# A minibinder against the archaeal nascent polypeptide-associated complex protein

The target was the nascent polypeptide-associated complex protein from Archaea.

Target sequence: MLGRKMSPRALARTLKRMGITVKEIPDATEVTIRTGTEIIVIEEPKIQVMKMQGEEIFQITGKTVRKPLVVEERIEIPDEDVKLVAEQVGCSLEEAEKALIESKGDIAEAIIRLRAEKK

Starting binder sequence: SNGMDVEVEVVEMDGKRYLMVRAEDGDNETIFLVKTKKKKFESEEDLEKIAEEAKKKKNYIDLIIYLLKLAQQ

Structure prediction before any mutation:
């Protein structure tokens, strides 16, 4: 009995008769929600904003994919490592630092990646 | 009631704080986000109370009305 499905349009019409404004957010391709334990990705979402007396809520439906939280480890890259990579590859310090961050501080991997990207 | 589960959780979307009400009815899942400025919804006990009240709603319309009133608090 509970959780009876109603088409989005039928629901919107019923809510409007009750004084609840319903507006759809067009062209949404993805919704990402970060919780304390996981990341929820909703693909091809249908998003409706429902408003009553100045307050609003969102209703989102779509294909839900749950992912574990990816804890981004902030790796501090020593300046000397940045300089070493830049010298070995012949790139800017900024490019060397970016490559080292992407390689999680691995100098050899950073050099290999940068060399693959050159000319 | 026929297997509808309701979970309530504080989440963040676009740097803004929301109360997420997730309703599952068999294989179907609907997510409601309720914007809240009230710190009242920070305890697990408060969230359980909201989930229990949401489970009592007879249909999605009653649930939506409840959530809109909750947003006004």
């Amino acid at each position: 009995m509970l959780g009876r499905k109603m088409s989005p349009r039928a629901l919107a019409r019923t809510l409007k008769r009750m004084g609840i404004t319903v507006k759809e957010i067009p062209d949404a391709t993805e919704v990402t929600i970060r919780t304390g334990t996981e990341i929820i990705v909703i693909e091809e979402p249908k998003i409706q904003v429902m408003k009553m007396q100045g307050e609003e809520i969102f209703q989102i439906t779509g294909k839900t994919v749950r992912k574990p939280l990816v804890v981004e480890e902030r790796i501090e890259i020593p300046d000397e490592d940045v300089k070493l990579v830049a010298e070995q590859v012949g790139c800017s310090l900024e490019e060397a630092e970016k490559a080292l961050i992407e390689s999680k501080g691995d100098i050899a991997e950073a050099i290999i990646r940068l060399r693959a990207e050159k000319k | 009631s026929n297997g509808m589960d309701v979970e309530v959780e504080v989440v963040e979307m676009d740097g803004k704080r929301y109360l997420m009400v997730r309703a599952e009815d068999g294989d179907n899942e609907t997510i409601f986000l309720v914007k809240t400025k009230k710190k009242k919804f920070e305890s697990e006990e408060d969230l359980e109370k909201i989930a229990e009240e949401a489970k009592k709603k007879k249909n999605y319309i009653d649930l939506i009305i409840y959530l809109l009133k909750l947003a006004q608090q």

All structures and outcomes described here were predicted by computer, and none was measured in a binding experiment.

## The first strand and the second helix

The first design combined E9R and K58E and ranked better than the starting binder. In the binder's first strand, E9 had rested against target T35. Arginine kept that contact and added a salt bridge to target E38, although it lay near the like charge of target R66. Loop residue 58 lost a faint contact with target L2. The salt bridge was a plausible source of the gain, but the mutations were not separated, and both entered the working design.

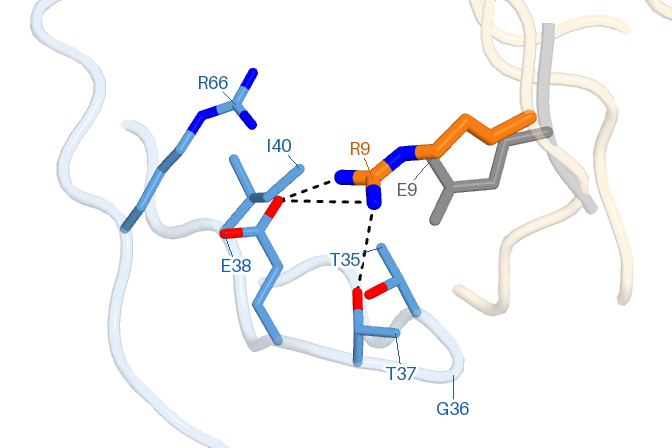
E9R beside target T35, E38 and R66, with the old side chain in gray, the new one in orange and target residues in blue. These views use one predicted model apiece and draw its polar contacts as dashes; a bond that most other predictions lack is treated as absent in the text.

L68F, in the binder's second helix, also ranked better and was carried forward. Leucine had packed against target I20, M52 and I57. Phenylalanine retained these and reached M50, K51 and E55 as well, suggesting that the broad ring filled this largely hydrophobic site more completely.

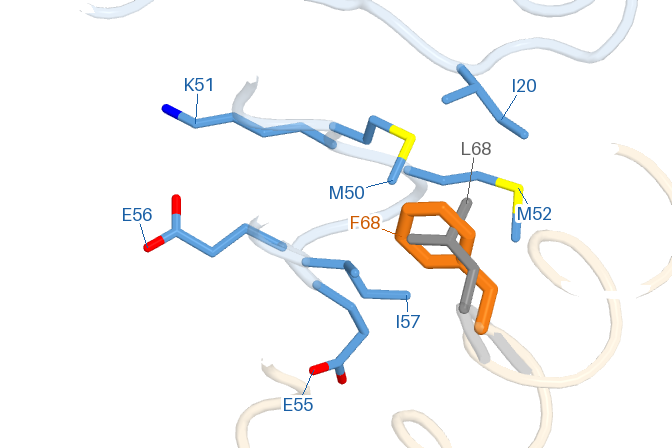
L68F among target I20, M50, K51, M52, E55 and I57.

With E7S, R9K and V11I together, the design ranked worse. Serine gave up a marginal contact with target R66. Lysine preserved the salt bridge to target E38 and a hydrogen bond to T37, but lost arginine's hold on T35. Isoleucine only grazed target I33 and T35, where valine had packed. The backbone hydrogen bond between binder E12 and target R34 also disappeared, and no single mutation could be blamed.

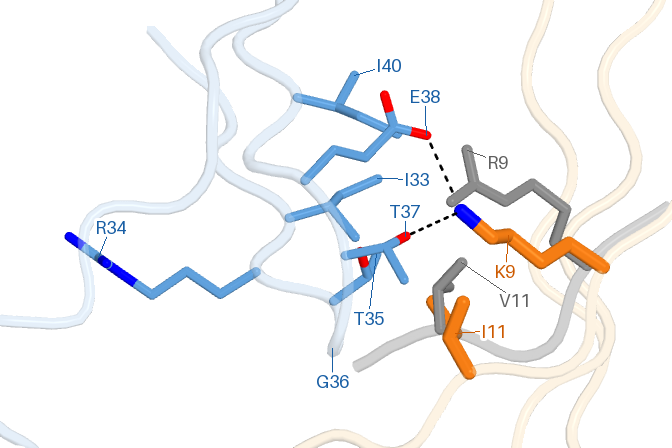
R9K and V11I beside target I33, T35, T37 and E38.

E12D alone ranked worse than the working design. The backbone bond to target R34 was lost, along with the packing of binder V11 on target T35 and binder M13 on target F58. Since the charge was unchanged, the cause may have been aspartate's weaker preference for strand geometry.

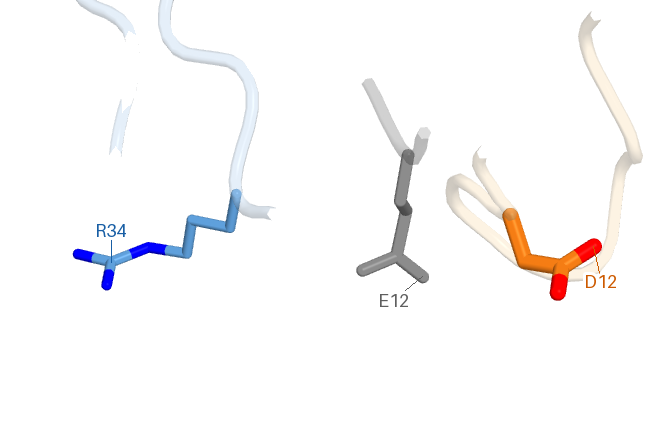
E12D near target R34.

## The loop before the helix and the strand contacts

N59L left the ranking about the same and was not retained. Asparagine and leucine both merely brushed target R4, so this loop position apparently offered a hydrophobic side chain little to pack against.

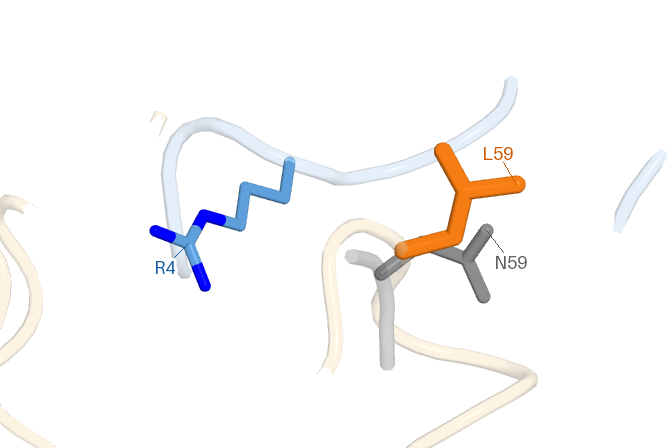
N59L near target R4.

A design carrying M13N, F32H and K37F ranked far worse. Asparagine lost methionine's contact with target F58. In the third strand, histidine still met target I57 and Q59 but, unlike phenylalanine, missed M50. Binder residue 37 had no steady contact in either form. Replacing hydrophobic side chains with polar ones probably cost packing, though the share of each was unknown.

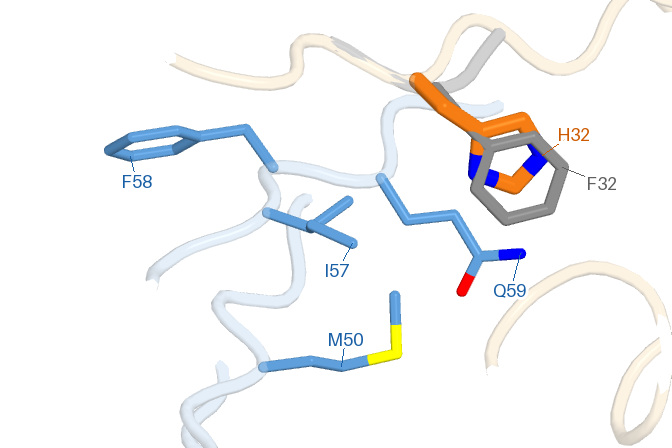
F32H beside target M50, I57, F58 and Q59.

On its own, M13T ranked worse. Threonine made no lasting contact with the target, binder Y18 also came away from target F58, and the backbone bond to target R34 broke. Methionine's reach toward F58 seemed to help hold the surrounding contacts in place.

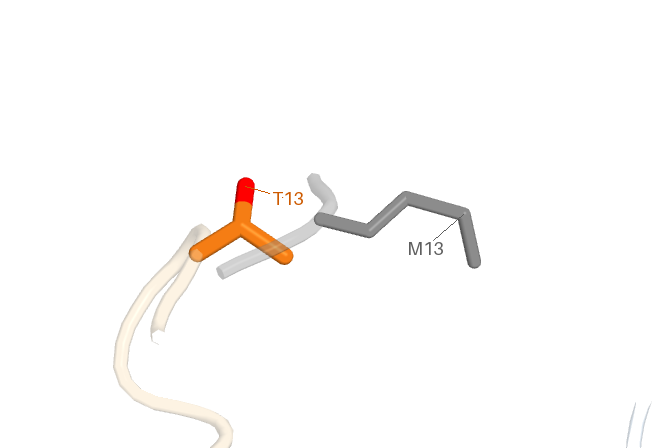
M13T, with the old binder overlaid on the new pose and no target residue close enough to draw.

The combination of V11Y, E12W and E58Y ranked far worse. Tyrosine 11 touched target T35 but no longer I33, and tryptophan 12 lost the backbone bond to target R34. Residue 58 only skimmed target R4, as before. Adjacent bulky rings may have been more than the first strand could accommodate against the target.

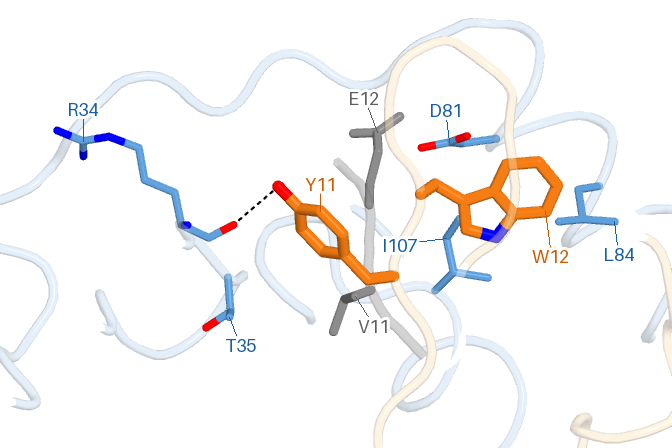
V11Y and E12W with target R34, T35, D81, L84 and I107, the old binder overlaid on the new pose.

Y60H made no appreciable difference to the ranking and was set aside. At this helix position, packing on target L2 gave way to a hydrogen bond with target Q59, perhaps an even exchange.

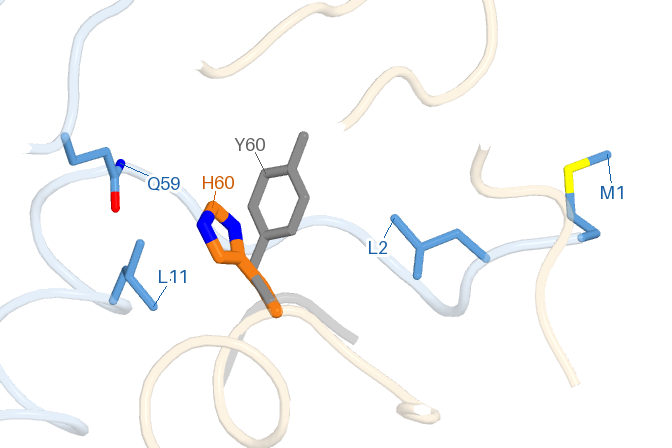
Y60H among target M1, L2, L11 and Q59.

Pairing V11K with E12N gave a design that ranked far worse. Lysine left target I33 and scarcely reached T35, while asparagine failed to keep the backbone bond to target R34. Binder R9 also lost its hydrogen bonds to target T35 and T37, as though a whole stretch of the strand had loosened.

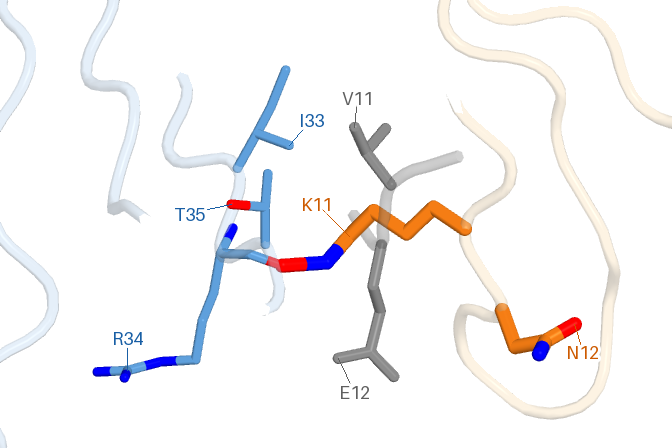
V11K and E12N beside target I33, R34 and T35.

R9I ranked worse. Isoleucine still packed on target T35, but its hydrocarbon side chain could form neither the salt bridge to E38 nor the hydrogen bonds to T35 and T37. The contacts of binder V11 and E12 went too. Arginine's polar contacts thus appeared to outweigh any repulsion from target R66.

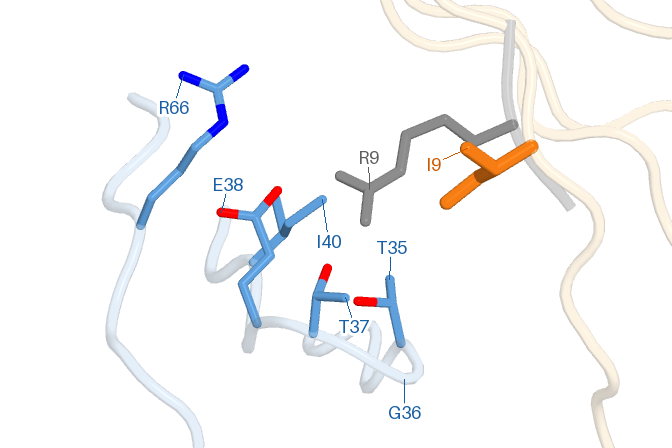
R9I beside target T35, T37, E38 and R66.

## The third strand

The design with L33T and E58S ranked worse. Binder L33 had packed against target I33, F58 and I60. Threonine kept the backbone hydrogen bond to F58 but none of this packing, while serine 58 shed only a slight contact with target R4. The lost hydrophobic packing was the likelier cause.

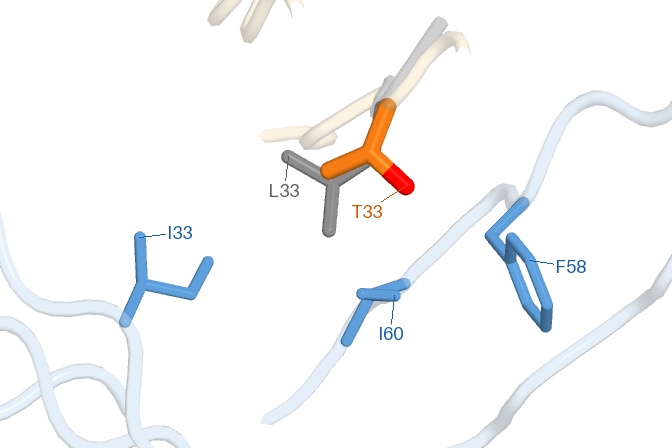
L33T facing target I33, F58 and I60.

E29M with L33V ranked far worse. Methionine replaced a hydrogen bond to target T64 with simple packing. Valine, like threonine, kept only the backbone bond to target F58, and first-strand contacts with target R34, T35 and F58 were also lost. Although neither change at position 33 was tested alone, both suggested that a short, β-branched side chain could not fill leucine's place.

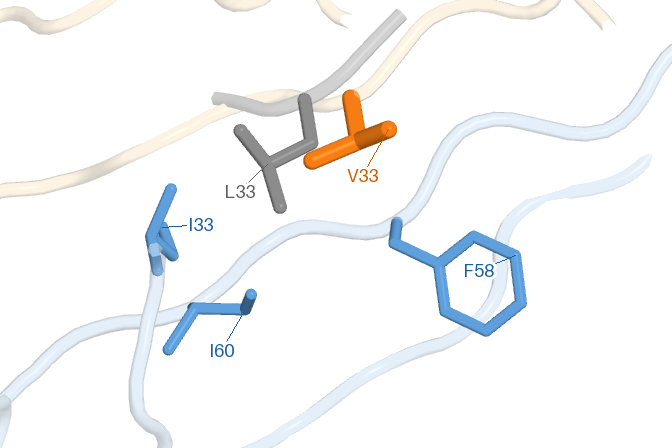
L33V facing target I33, F58 and I60.

## The chain ends and the first strand

After N2E, the ranking was essentially unchanged, and the mutation was not adopted. Neither residue made steady contact from this loop at the binder's N terminus. The contact of binder M13 with target F58 dropped out without evident cost, so its loss alone did not always lower the ranking.

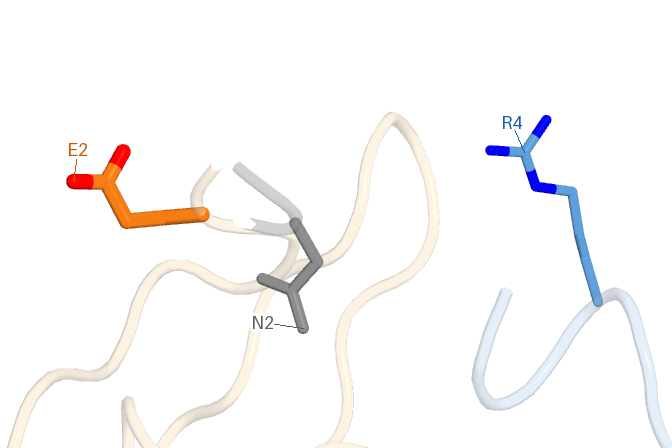
N2E near target R4.

R9Y, E29D and E58D together ranked far worse. Tyrosine lay only loosely against target E38 and R66, without arginine's salt bridge or hydrogen bonds, and the backbone bond to target R34 vanished. Aspartate 29 kept the hydrogen bond to target T64, and aspartate 58 lost only a glancing contact with target R4. Position 9 was the main suspect, consistent with R9I.

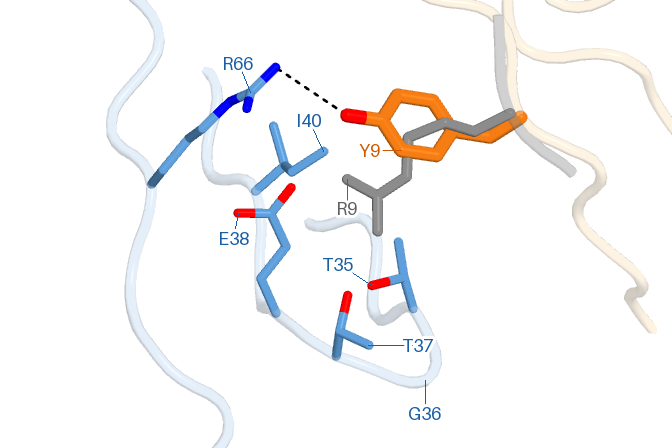
R9Y beside target T35, T37, E38 and R66.

M13I ranked worse than the working design. Like asparagine and threonine, isoleucine failed to contact target F58, and again binder Y18 left F58 and the backbone bond to target R34 was lost. Hydrophobicity alone seemed insufficient here without methionine's length and flexibility.

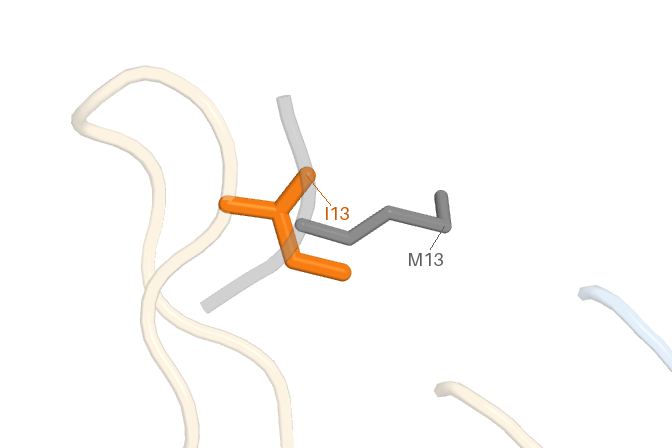
M13I, with the old binder overlaid on the new pose and no target residue within drawing range.

A design combining A23F, E24Q and Q72M ranked better, and all three mutations were kept. Residues 23 and 24, in the second strand, had no steady target contact before or after. Near the end of the helix, glutamine 72 had hydrogen-bonded to target Q53 and packed on E55, whereas methionine packed on target M52 and Q53. Binder Y60 also gained contacts with target L11 and Q59. Methionine may have extended the hydrophobic patch around binder F68, but its contribution was not isolated.

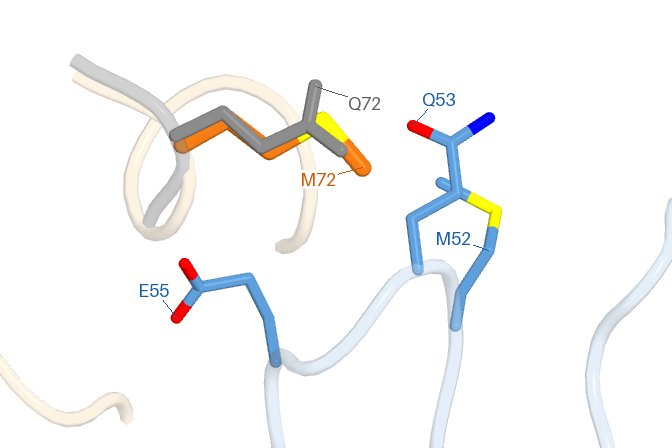
Q72M beside target M52, Q53 and E55.

## The interface as a whole

That design was the best overall. It carried E9R, A23F, E24Q, K58E, L68F and Q72M, ranked far better than the starting binder, and had a confidently predicted interface.

Final binder sequence: SNGMDVEVRVVEMDGKRYLMVRFQDGDNETIFLVKTKKKKFESEEDLEKIAEEAKKKENYIDLIIYLFKLAMQ

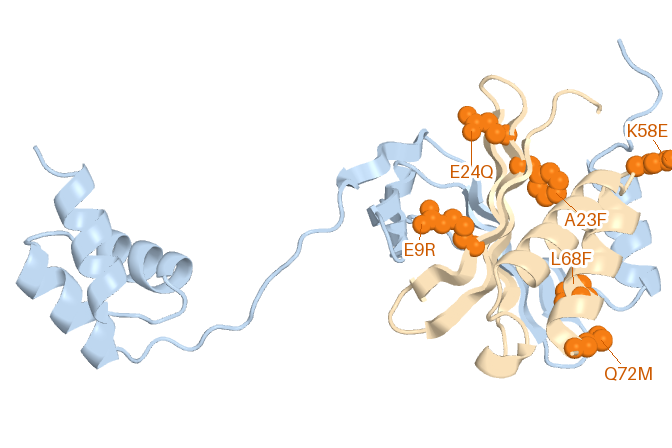
The final complex, with the target in pale blue, the binder in pale orange and side chains that differ from the start as orange spheres.

Along the binder's first strand, the predictions favored arginine at 9 for target T35, T37 and E38, a compact valine at 11 for target I33 and T35, and a long methionine at 13 for target F58. They also favored glutamate at 12, whose backbone bond to target R34 was missing from most designs that ranked worse.

In the third strand, binder I31 and L33 paired with the backbone of target I60 and F58. The preferred designs kept leucine at 33, phenylalanine at 32 against target M50 and Q59, and glutamate at 29 against target T64 and R66, although these positions were changed only in combinations.

On the helix, the predictions favored large hydrophobic side chains near target M52, most clearly phenylalanine at 68 and possibly methionine at 72. Binder I61, I64 and I65, which were never varied, packed on the target's helical L11, T14, L15 and M18 and on its strand residue M50.

The changes tried at binder positions 2, 59 and 60 mattered little. The predictions disfavored removing the positive charge at 9, shortening the side chains at 12, 13 or 33, and introducing bulky rings or lysine in the designs that altered both 11 and 12.